Replacements in an antibody Fv against a bacterial glyoxalase-family protein

The binder covered a surface of short helices and loops, with both hydrophobic and charged side chains, on a bacterial glyoxalase/bleomycin resistance/extradiol dioxygenase family protein. All structures and outcomes were computed, and none was measured.

Target: MKLRPYLTYQGSCEAAIDLYKKAFNAELLTISRFEDLQNAELPDFMQRQILQATLRIGETVIRMCDCFGELNDPESERLSIAVECSTAEVEHAFAVLAEYGRVGIPLQKTGFSPCHGVVFDQFGVMWNFIASE

Starting design: VH: DVQLQESGPSLVKPSQTLSLTCSVTGDSVSSGAWSWIRKFPGNRLEYMGYVMMGDIVLYNPSLKSRISITRDTSKNQYYLDLNSVTTEDTATYYCANLNYYYWGQGTLVTVSA VL: DIVLTQSPATLSVTPGNSVSLSCRASQSVVDFLHWYQQKSHESPRLLIKYVSESMSGIPSRFSGSGSGTDFTLSINSVETEDFGMYFCQQVSQFPFTFGGGTKLEIK

Backbone model:
């Protein structure tokens, strides 16, 4: 049994993939688009949207997709993705995500980490950075 | 060849509901996505929302509590209802499909006492 | 909402000359960017979808380029029928916002 984060976007999944490549040096493993279903009843703008993608970030794989309808909770604090990496990696990724995002907790030294902070990226995903070194 | 045509009142009083109909020929509203877009005085366009297959809707958050977009596949029509209008809702209203990007001719709706 | 900023607001040109219209997005829309033309008293017409895909029946003098946040509509050898308003639209993130438009007028 494995658990994987599965992130849902409202048409912006491909832009999120690009952002995470810049923030985390992520690797796109698989990608499929709604046009792969060969369903002519789907509107043209959806044909290029992401049906399913997998992205490697360090030792973790995440799944990502676009949805058709409204997201009921576009920005939620109930779940976040914890990122455990070096201080240099935290500083870089935090800065990239914060550019068009919203800082929740500014990067700071704590009793449990030399560099800790929280940012919501431009798509509403909550990232909790915890430097290990 | 797909054609869309808006119909409805050209004058609506403040606080009333603005109701428009888009009649579609050359394609079926049962598939694809069918939208409403308005153009304010001064050439500002606003995407209002769409209805698509399965009656899935998506509305501009700025209109969320006031807007309803529905369809009637038996008449091959879809509809806009905008509640509680003010003079700020004066605009040319277009129906448009997101399948082949056809627009109706537009209908000017004035909200005035 | 993604803001699209079009520049210039007005572009005066002598027919036969070439022009470029700019559209800048407040955040990346990848290649989910469309260009429309609207002439006086007409409905908008889609010229180019997804940055560079010309619609059927659109003259070859229209072309699009760009990616991410910076996009350009080019019109080579402007003709008198080309005067009017030009709008960009992003379809990356709902609501599918439009730019403020560029008016192309005779010089």

Binder residues carry the prefix H: (heavy chain) or L: (light chain) and are numbered sequentially along each chain; unprefixed residues belong to the target. Each trial was built on and compared with the parent, the best design up to that point.

Trial 1. The L:K49N/L:S92T variant was predicted to have reduced affinity. Framework residue L:Lys49 had formed a salt bridge with Asp44, whereas asparagine offered only a neutral hydrogen bond, a plausible cost. In CDR-L3, L:Thr92 kept the backbone hydrogen bond to Ser12. Contacts with Phe68 and Gln122 were lost elsewhere.

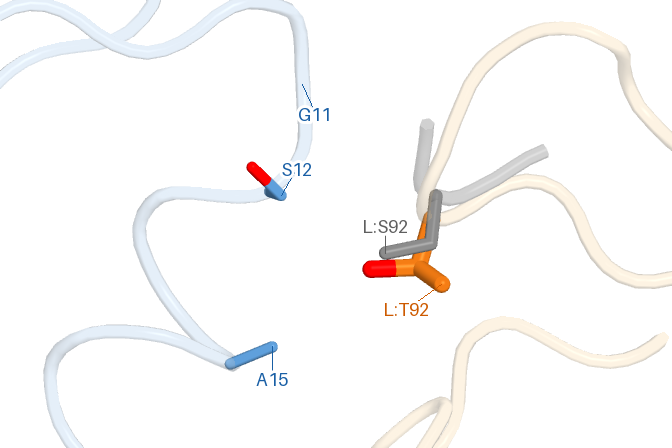
L:S92T beside Gly11, Ser12 and Ala15, with the old side chain gray, the new one orange and target residues blue. In every panel, a dashed line is a polar contact in that particular model; the text goes by what most predictions agree on, which may be fewer bonds.

Trial 2. H:S31R/H:Y50F/L:S92V likely made the binder looser than the parent. Lacking a hydroxyl, H:Phe50 in CDR-H2 kept Phe45 but lost the hydrogen bond to the Phe68 backbone and the contact with Met46. H:Arg31 lay against Glu41, as serine had, without forming a salt bridge. L:Val92 added packing against Ser12.

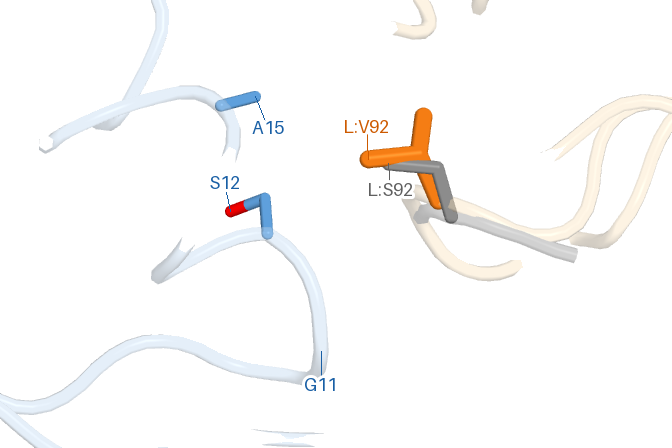
L:S92V near Gly11, Ser12 and Ala15.

Trial 3. H:N99W/L:Y50F/L:S92D left a much weaker predicted binder, with no reliably modelled complex. In the parent, H:Asn99 of CDR-H3 had grazed Pro43 and Asp44, while L:Tyr50 and L:Ser92 had bonded to the backbones of Asp44 and Ser12. Added bulk, a missing hydroxyl or the new charge could each have been responsible.

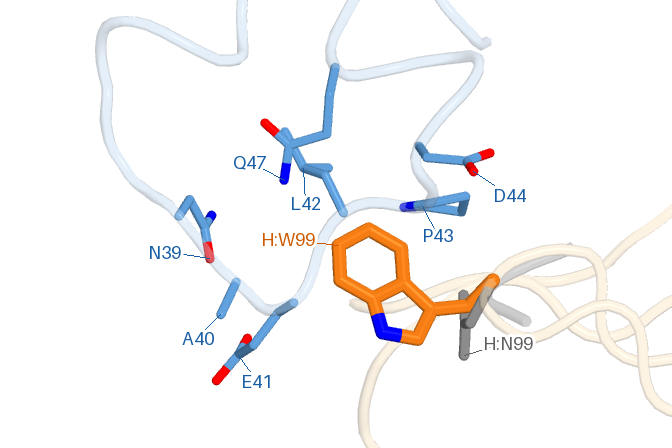
H:N99W beside the target stretch from Asn39 to Asp44, and Gln47.

Trial 4. H:N99Y/L:F32V greatly reduced predicted affinity, and the binder again could not be placed with confidence. An aromatic ring may not have fitted in place of H:Asn99, but the replacement in CDR-L1 also removed the ring that had rested against Arg48.

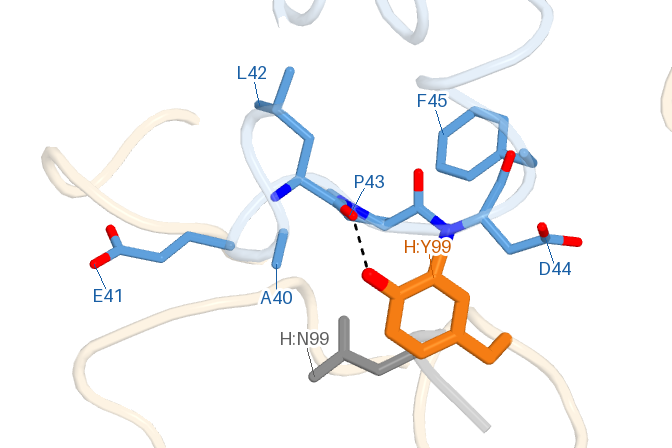
H:N99Y alongside target residues Ala40 to Phe45.

Trial 5. H:L58R/H:Y100S likely made the binder tighter. H:Leu58 in CDR-H2 had touched Gln10 and Glu70; arginine lay along Gly69 and Glu70 and hydrogen-bonded to the Gly69 backbone. A long, positive donor seemed suited to this acidic loop. Neither residue at H:100 made steady contact, although neighbouring H:Asn99 gained a bond to the Leu42 backbone. The variant became the parent.

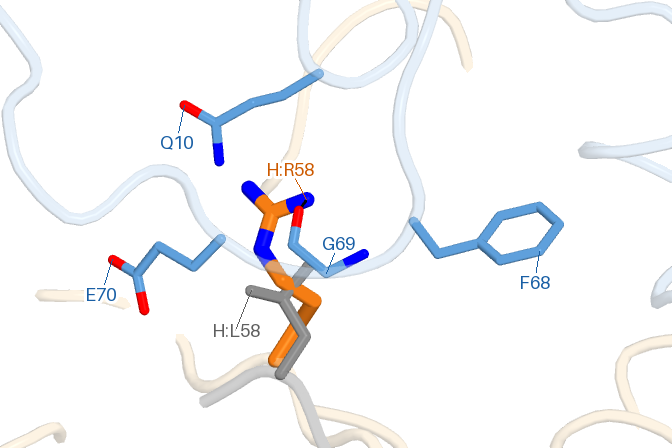
H:L58R with Gln10, Phe68, Gly69 and Glu70.

Trial 6. L:Y50S/L:S92A left a far weaker binder in the model. L:Tyr50 in CDR-L2 had bonded to both the backbone and side chain of Asp44 and packed against Arg48. Serine, apparently too short, only brushed Arg48, and the salt bridge from L:Glu53 to Arg48 also disappeared. Position L:92 made marginal contact before and after.

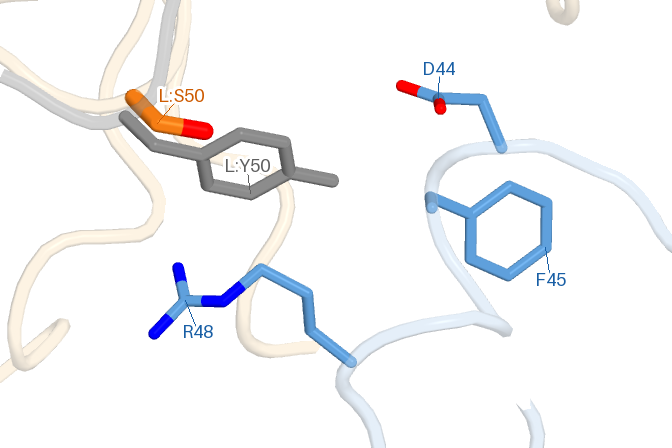
L:Y50S near Asp44, Phe45 and Arg48.

Trial 7. The H:M52V/H:N99D variant had lower predicted affinity. H:Val52 in CDR-H2 kept Met46 but lost Pro43. H:Asp99 bonded to the backbone of Asp44 instead of Leu42, and L:Tyr50 lost a hydrogen bond to Asp44. A negative charge so near Asp44 may have been unfavorable.

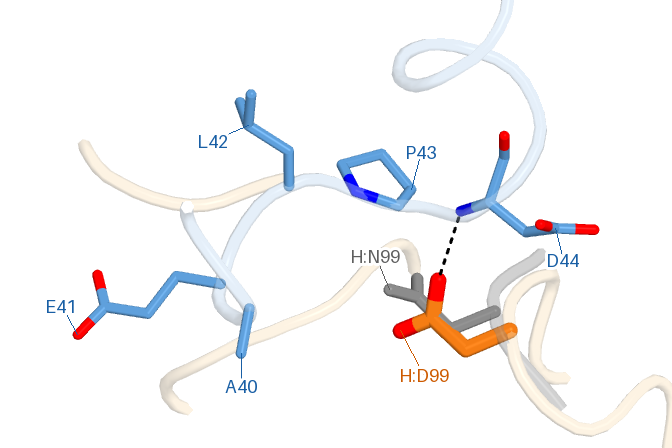
H:N99D beside target residues Ala40 to Asp44.

Trial 8. H:G32D/H:L98F likely made the binder much looser, and no trustworthy binding geometry emerged. H:Gly32 in CDR-H1 had shared a backbone hydrogen bond with Glu41, and H:Leu98 in CDR-H3 had packed against Phe45. Repulsion from Glu41 and crowding at Phe45 were both possible causes.

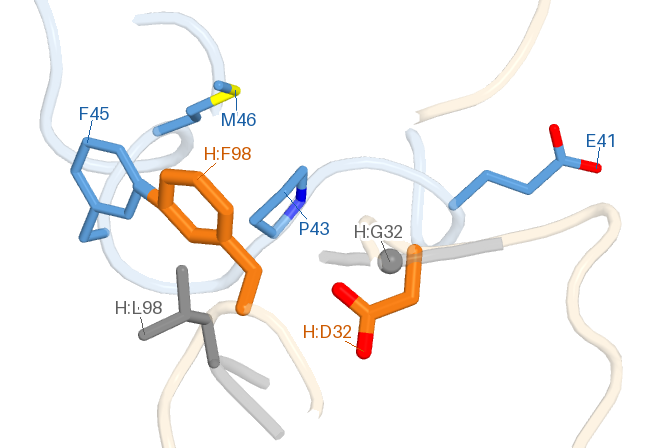
H:L98F and H:G32D with Glu41, Pro43, Phe45 and Met46.

Trial 9. L:V30G/L:F96I left a much weaker predicted binder. L:Val30 in CDR-L1 had covered Glu14 and Ala15 on a helix, and L:Phe96 in CDR-L3 had met Phe45. Neither smaller residue held a steady contact, which suggested that nonpolar bulk mattered at one or both sites.

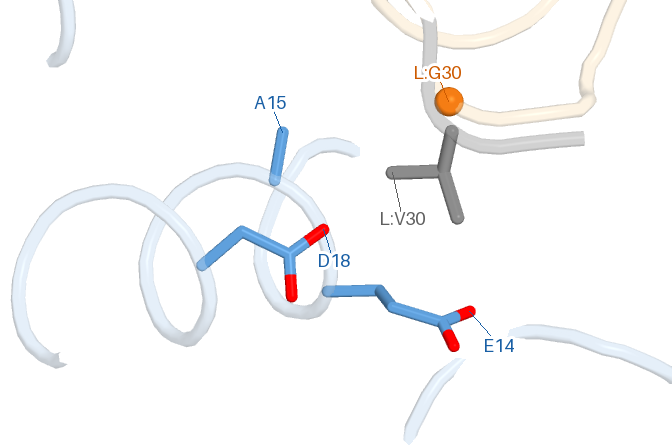
L:V30G facing Glu14, Ala15 and Asp18.

Trial 10. H:R58Y/L:F96Y sharply reduced predicted affinity. H:Tyr58 shifted toward Phe68, bonding to its backbone, but gave up Glu70 and the positive charge beside it. L:Tyr96 still met Phe45, although its hydroxyl may have been poorly accommodated there. L:Tyr50 also lost a bond to Asp44.

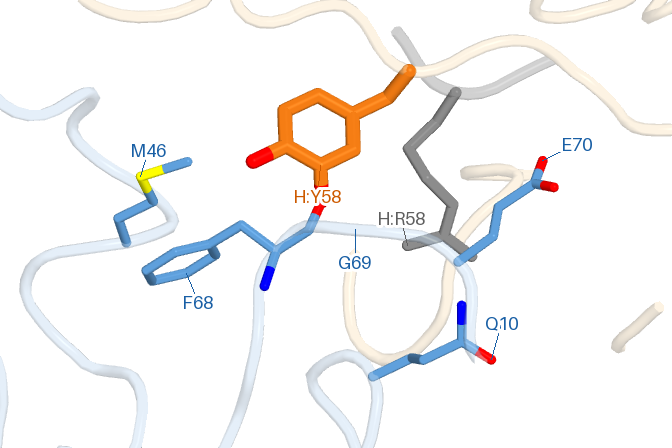
H:R58Y with Gln10, Met46, Phe68, Gly69 and Glu70.

Trial 11. L:V91L/L:S92N likely made the binder tighter. In CDR-L3, L:Val91 had made no steady contact, whereas the longer leucine reached Phe45, probably burying more of its ring. L:Asn92 settled against Ser12, which serine had only skimmed. H:Arg58 gained a salt bridge with Glu70, while H:Asn99 lost its contacts with Leu42 and Pro43. Both replacements were carried forward.

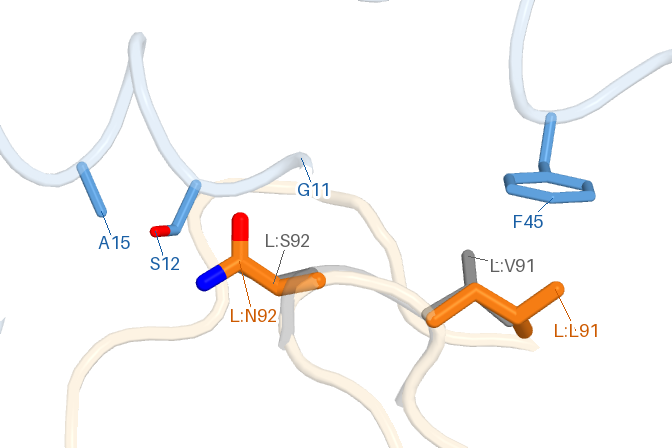
L:S92N and L:V91L with Gly11, Ser12, Ala15 and Phe45.

Trial 12. H:M52I/H:I56Q/H:Y101W left a far weaker binder by prediction. H:Ile52 retained Met46, and H:56 remained peripheral. In CDR-H3, H:Trp101 kept the hydrogen bond to Asp44 but packed against Phe45 instead of Asp44. L:Tyr50 lost contacts with both residues, so the larger ring may have disturbed their shared site.

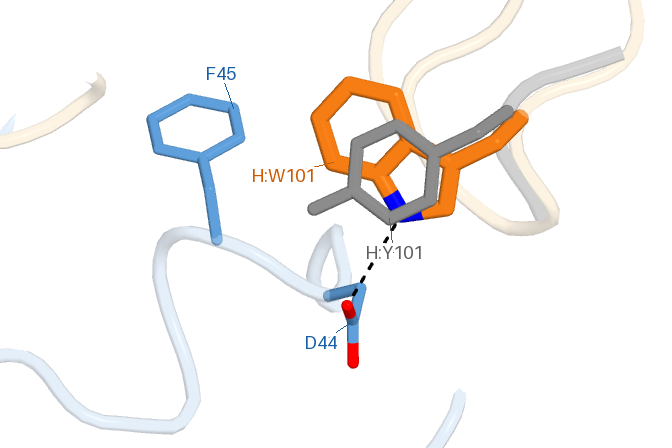
H:Y101W beside Asp44 and Phe45.

Trial 13. The H:G32Y/H:L98G/L:F32W variant had reduced predicted affinity. H:Tyr32 kept the backbone bond to Glu41 and added packing. L:Trp32 extended the old Arg48 contact to Phe45 and Gln49 and bonded to Glu14. However, H:Gly98 gave up leucine's packing against Phe45 and its backbone bond to Asp44, losses that may have outweighed those gains.

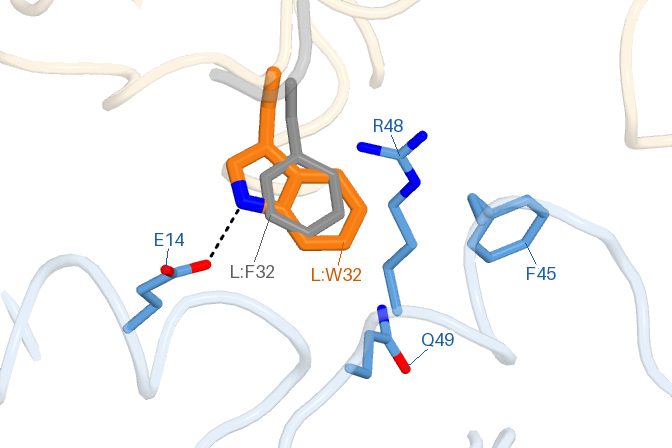
L:F32W among Glu14, Phe45, Arg48 and Gln49.

Trial 14. L:S28W/L:E53Y likely made the binder neither tighter nor looser, and the parent was retained. L:Ser28 in CDR-L1 had scarcely reached Ala15; tryptophan covered Ala15 and Asp18 and hydrogen-bonded to the latter. L:Tyr53 in CDR-L2 forfeited the salt bridge with Arg48. The two effects may have cancelled.

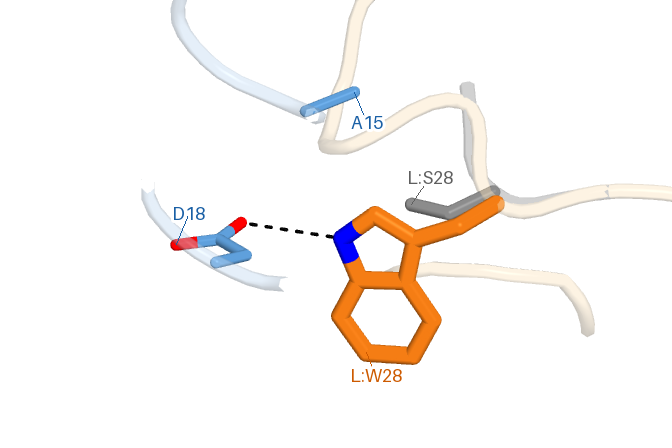
L:S28W beside Ala15 and Asp18.

Trial 15. H:M52V/L:D31T/L:F32W left a stronger predicted binder, which became the parent. L:Trp32 again bonded to Glu14 and packed against Phe45, Arg48 and Gln49, this time with H:Leu98 intact. L:Asp31 had paired with Arg48 but sat near the like-charged Glu14; threonine did neither. H:Val52 touched Pro43 as well as Met46. The broad, hydrogen-bonding indole was a plausible contributor, although no replacement was tested alone.

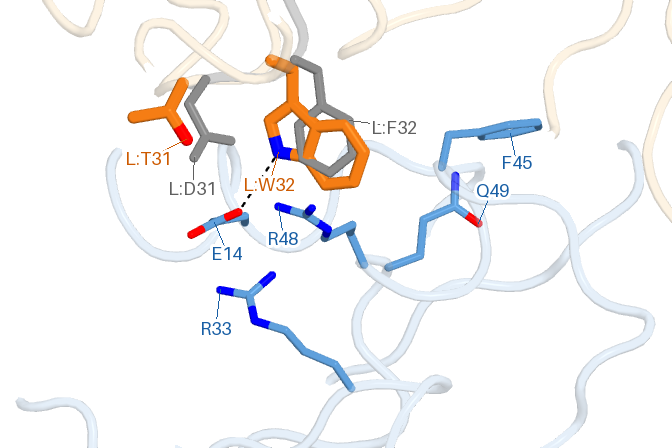
L:F32W and L:D31T with Glu14, Arg33, Phe45, Arg48 and Gln49.

Trial 16. H:Y50W/L:Y50D greatly reduced predicted affinity. H:Trp50 preserved packing against Phe45 and Met46. L:Asp50 lost tyrosine's contacts with Asp44 and Arg48 and put a negative charge beside Asp44, the more evident liability. The backbone bonds from H:Gly32 to Glu41 and from H:Leu98 to Asp44 also disappeared.

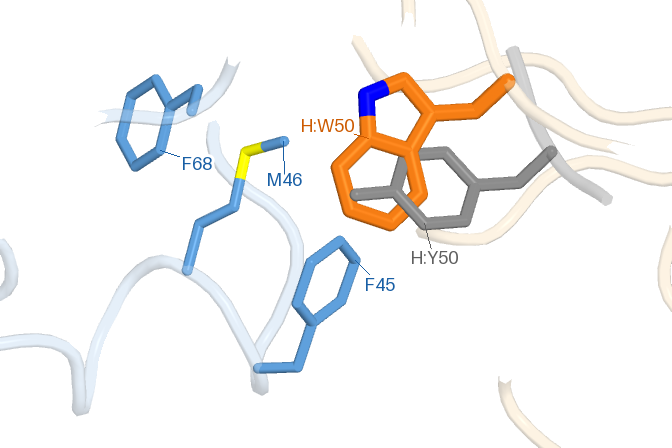
H:Y50W with Phe45, Met46 and Phe68.

Trial 17. H:Y50I/H:I56V left a binder predicted to be about as good as the parent, which was kept. H:Ile50 held Phe45 and exchanged Met46 for Phe68. The shorter H:Val56 largely withdrew from Phe68, but H:Val52 and H:Arg58 now touched it, suggesting that this hydrophobic patch could be covered in more than one way.

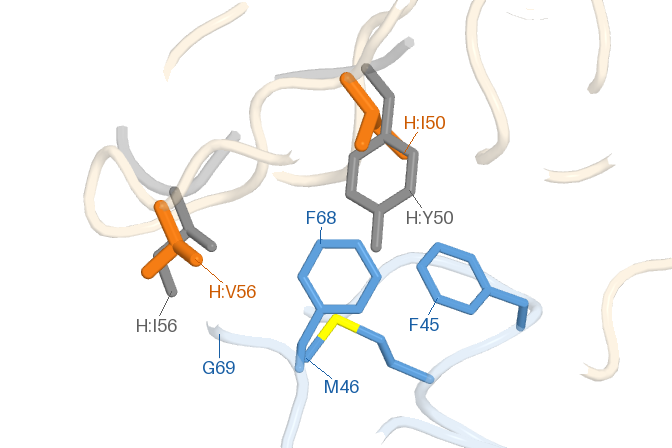
H:Y50I and H:I56V with Phe45, Met46, Phe68 and Gly69.

The best design came from trial 15 and carried H:M52V/H:L58R/H:Y100S/L:D31T/L:F32W/L:V91L/L:S92N. It was predicted to bind far better than the starting design, with a confidently modelled interface.

Final design: VH: DVQLQESGPSLVKPSQTLSLTCSVTGDSVSSGAWSWIRKFPGNRLEYMGYVVMGDIVRYNPSLKSRISITRDTSKNQYYLDLNSVTTEDTATYYCANLNSYYWGQGTLVTVSA VL: DIVLTQSPATLSVTPGNSVSLSCRASQSVVTWLHWYQQKSHESPRLLIKYVSESMSGIPSRFSGSGSGTDFTLSINSVETEDFGMYFCQQLNQFPFTFGGGTKLEIK

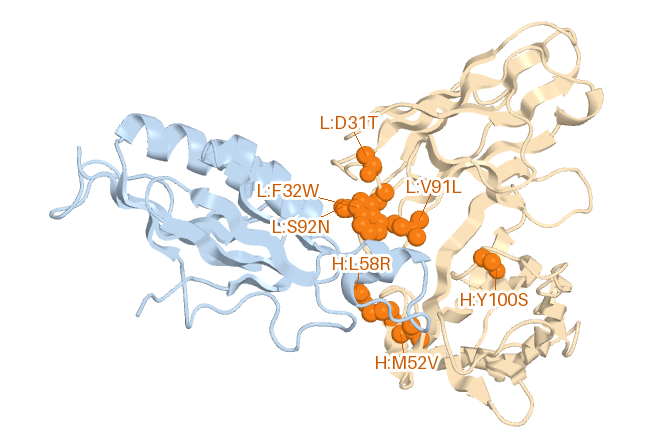
The whole final complex, with the target pale blue, the binder pale orange and side chains that differ from the start as orange spheres.

Because replacements were made in groups, preferences at single positions remained inferences. The predictions favored a hydrophobic enclosure around Phe45, built from leucines at H:98 and L:91, phenylalanine at L:96, tryptophan at L:32 and tyrosine or isoleucine at H:50. Nonpolar residues at H:52 and L:30 covered Met46 and Ala15, respectively. Charged target residues were best met with hydrogen bonds or opposite charges: L:Lys49, L:Tyr50 and H:Tyr101 for Asp44, H:Arg58 for Glu70, L:Trp32 for Glu14 and L:Glu53 for Arg48. The predictions argued against acidic residues near Glu41 or Asp44, aromatic rings at H:99, larger side chains at H:98 or H:101, and smaller ones at L:30, L:32, L:50, L:96 or H:98.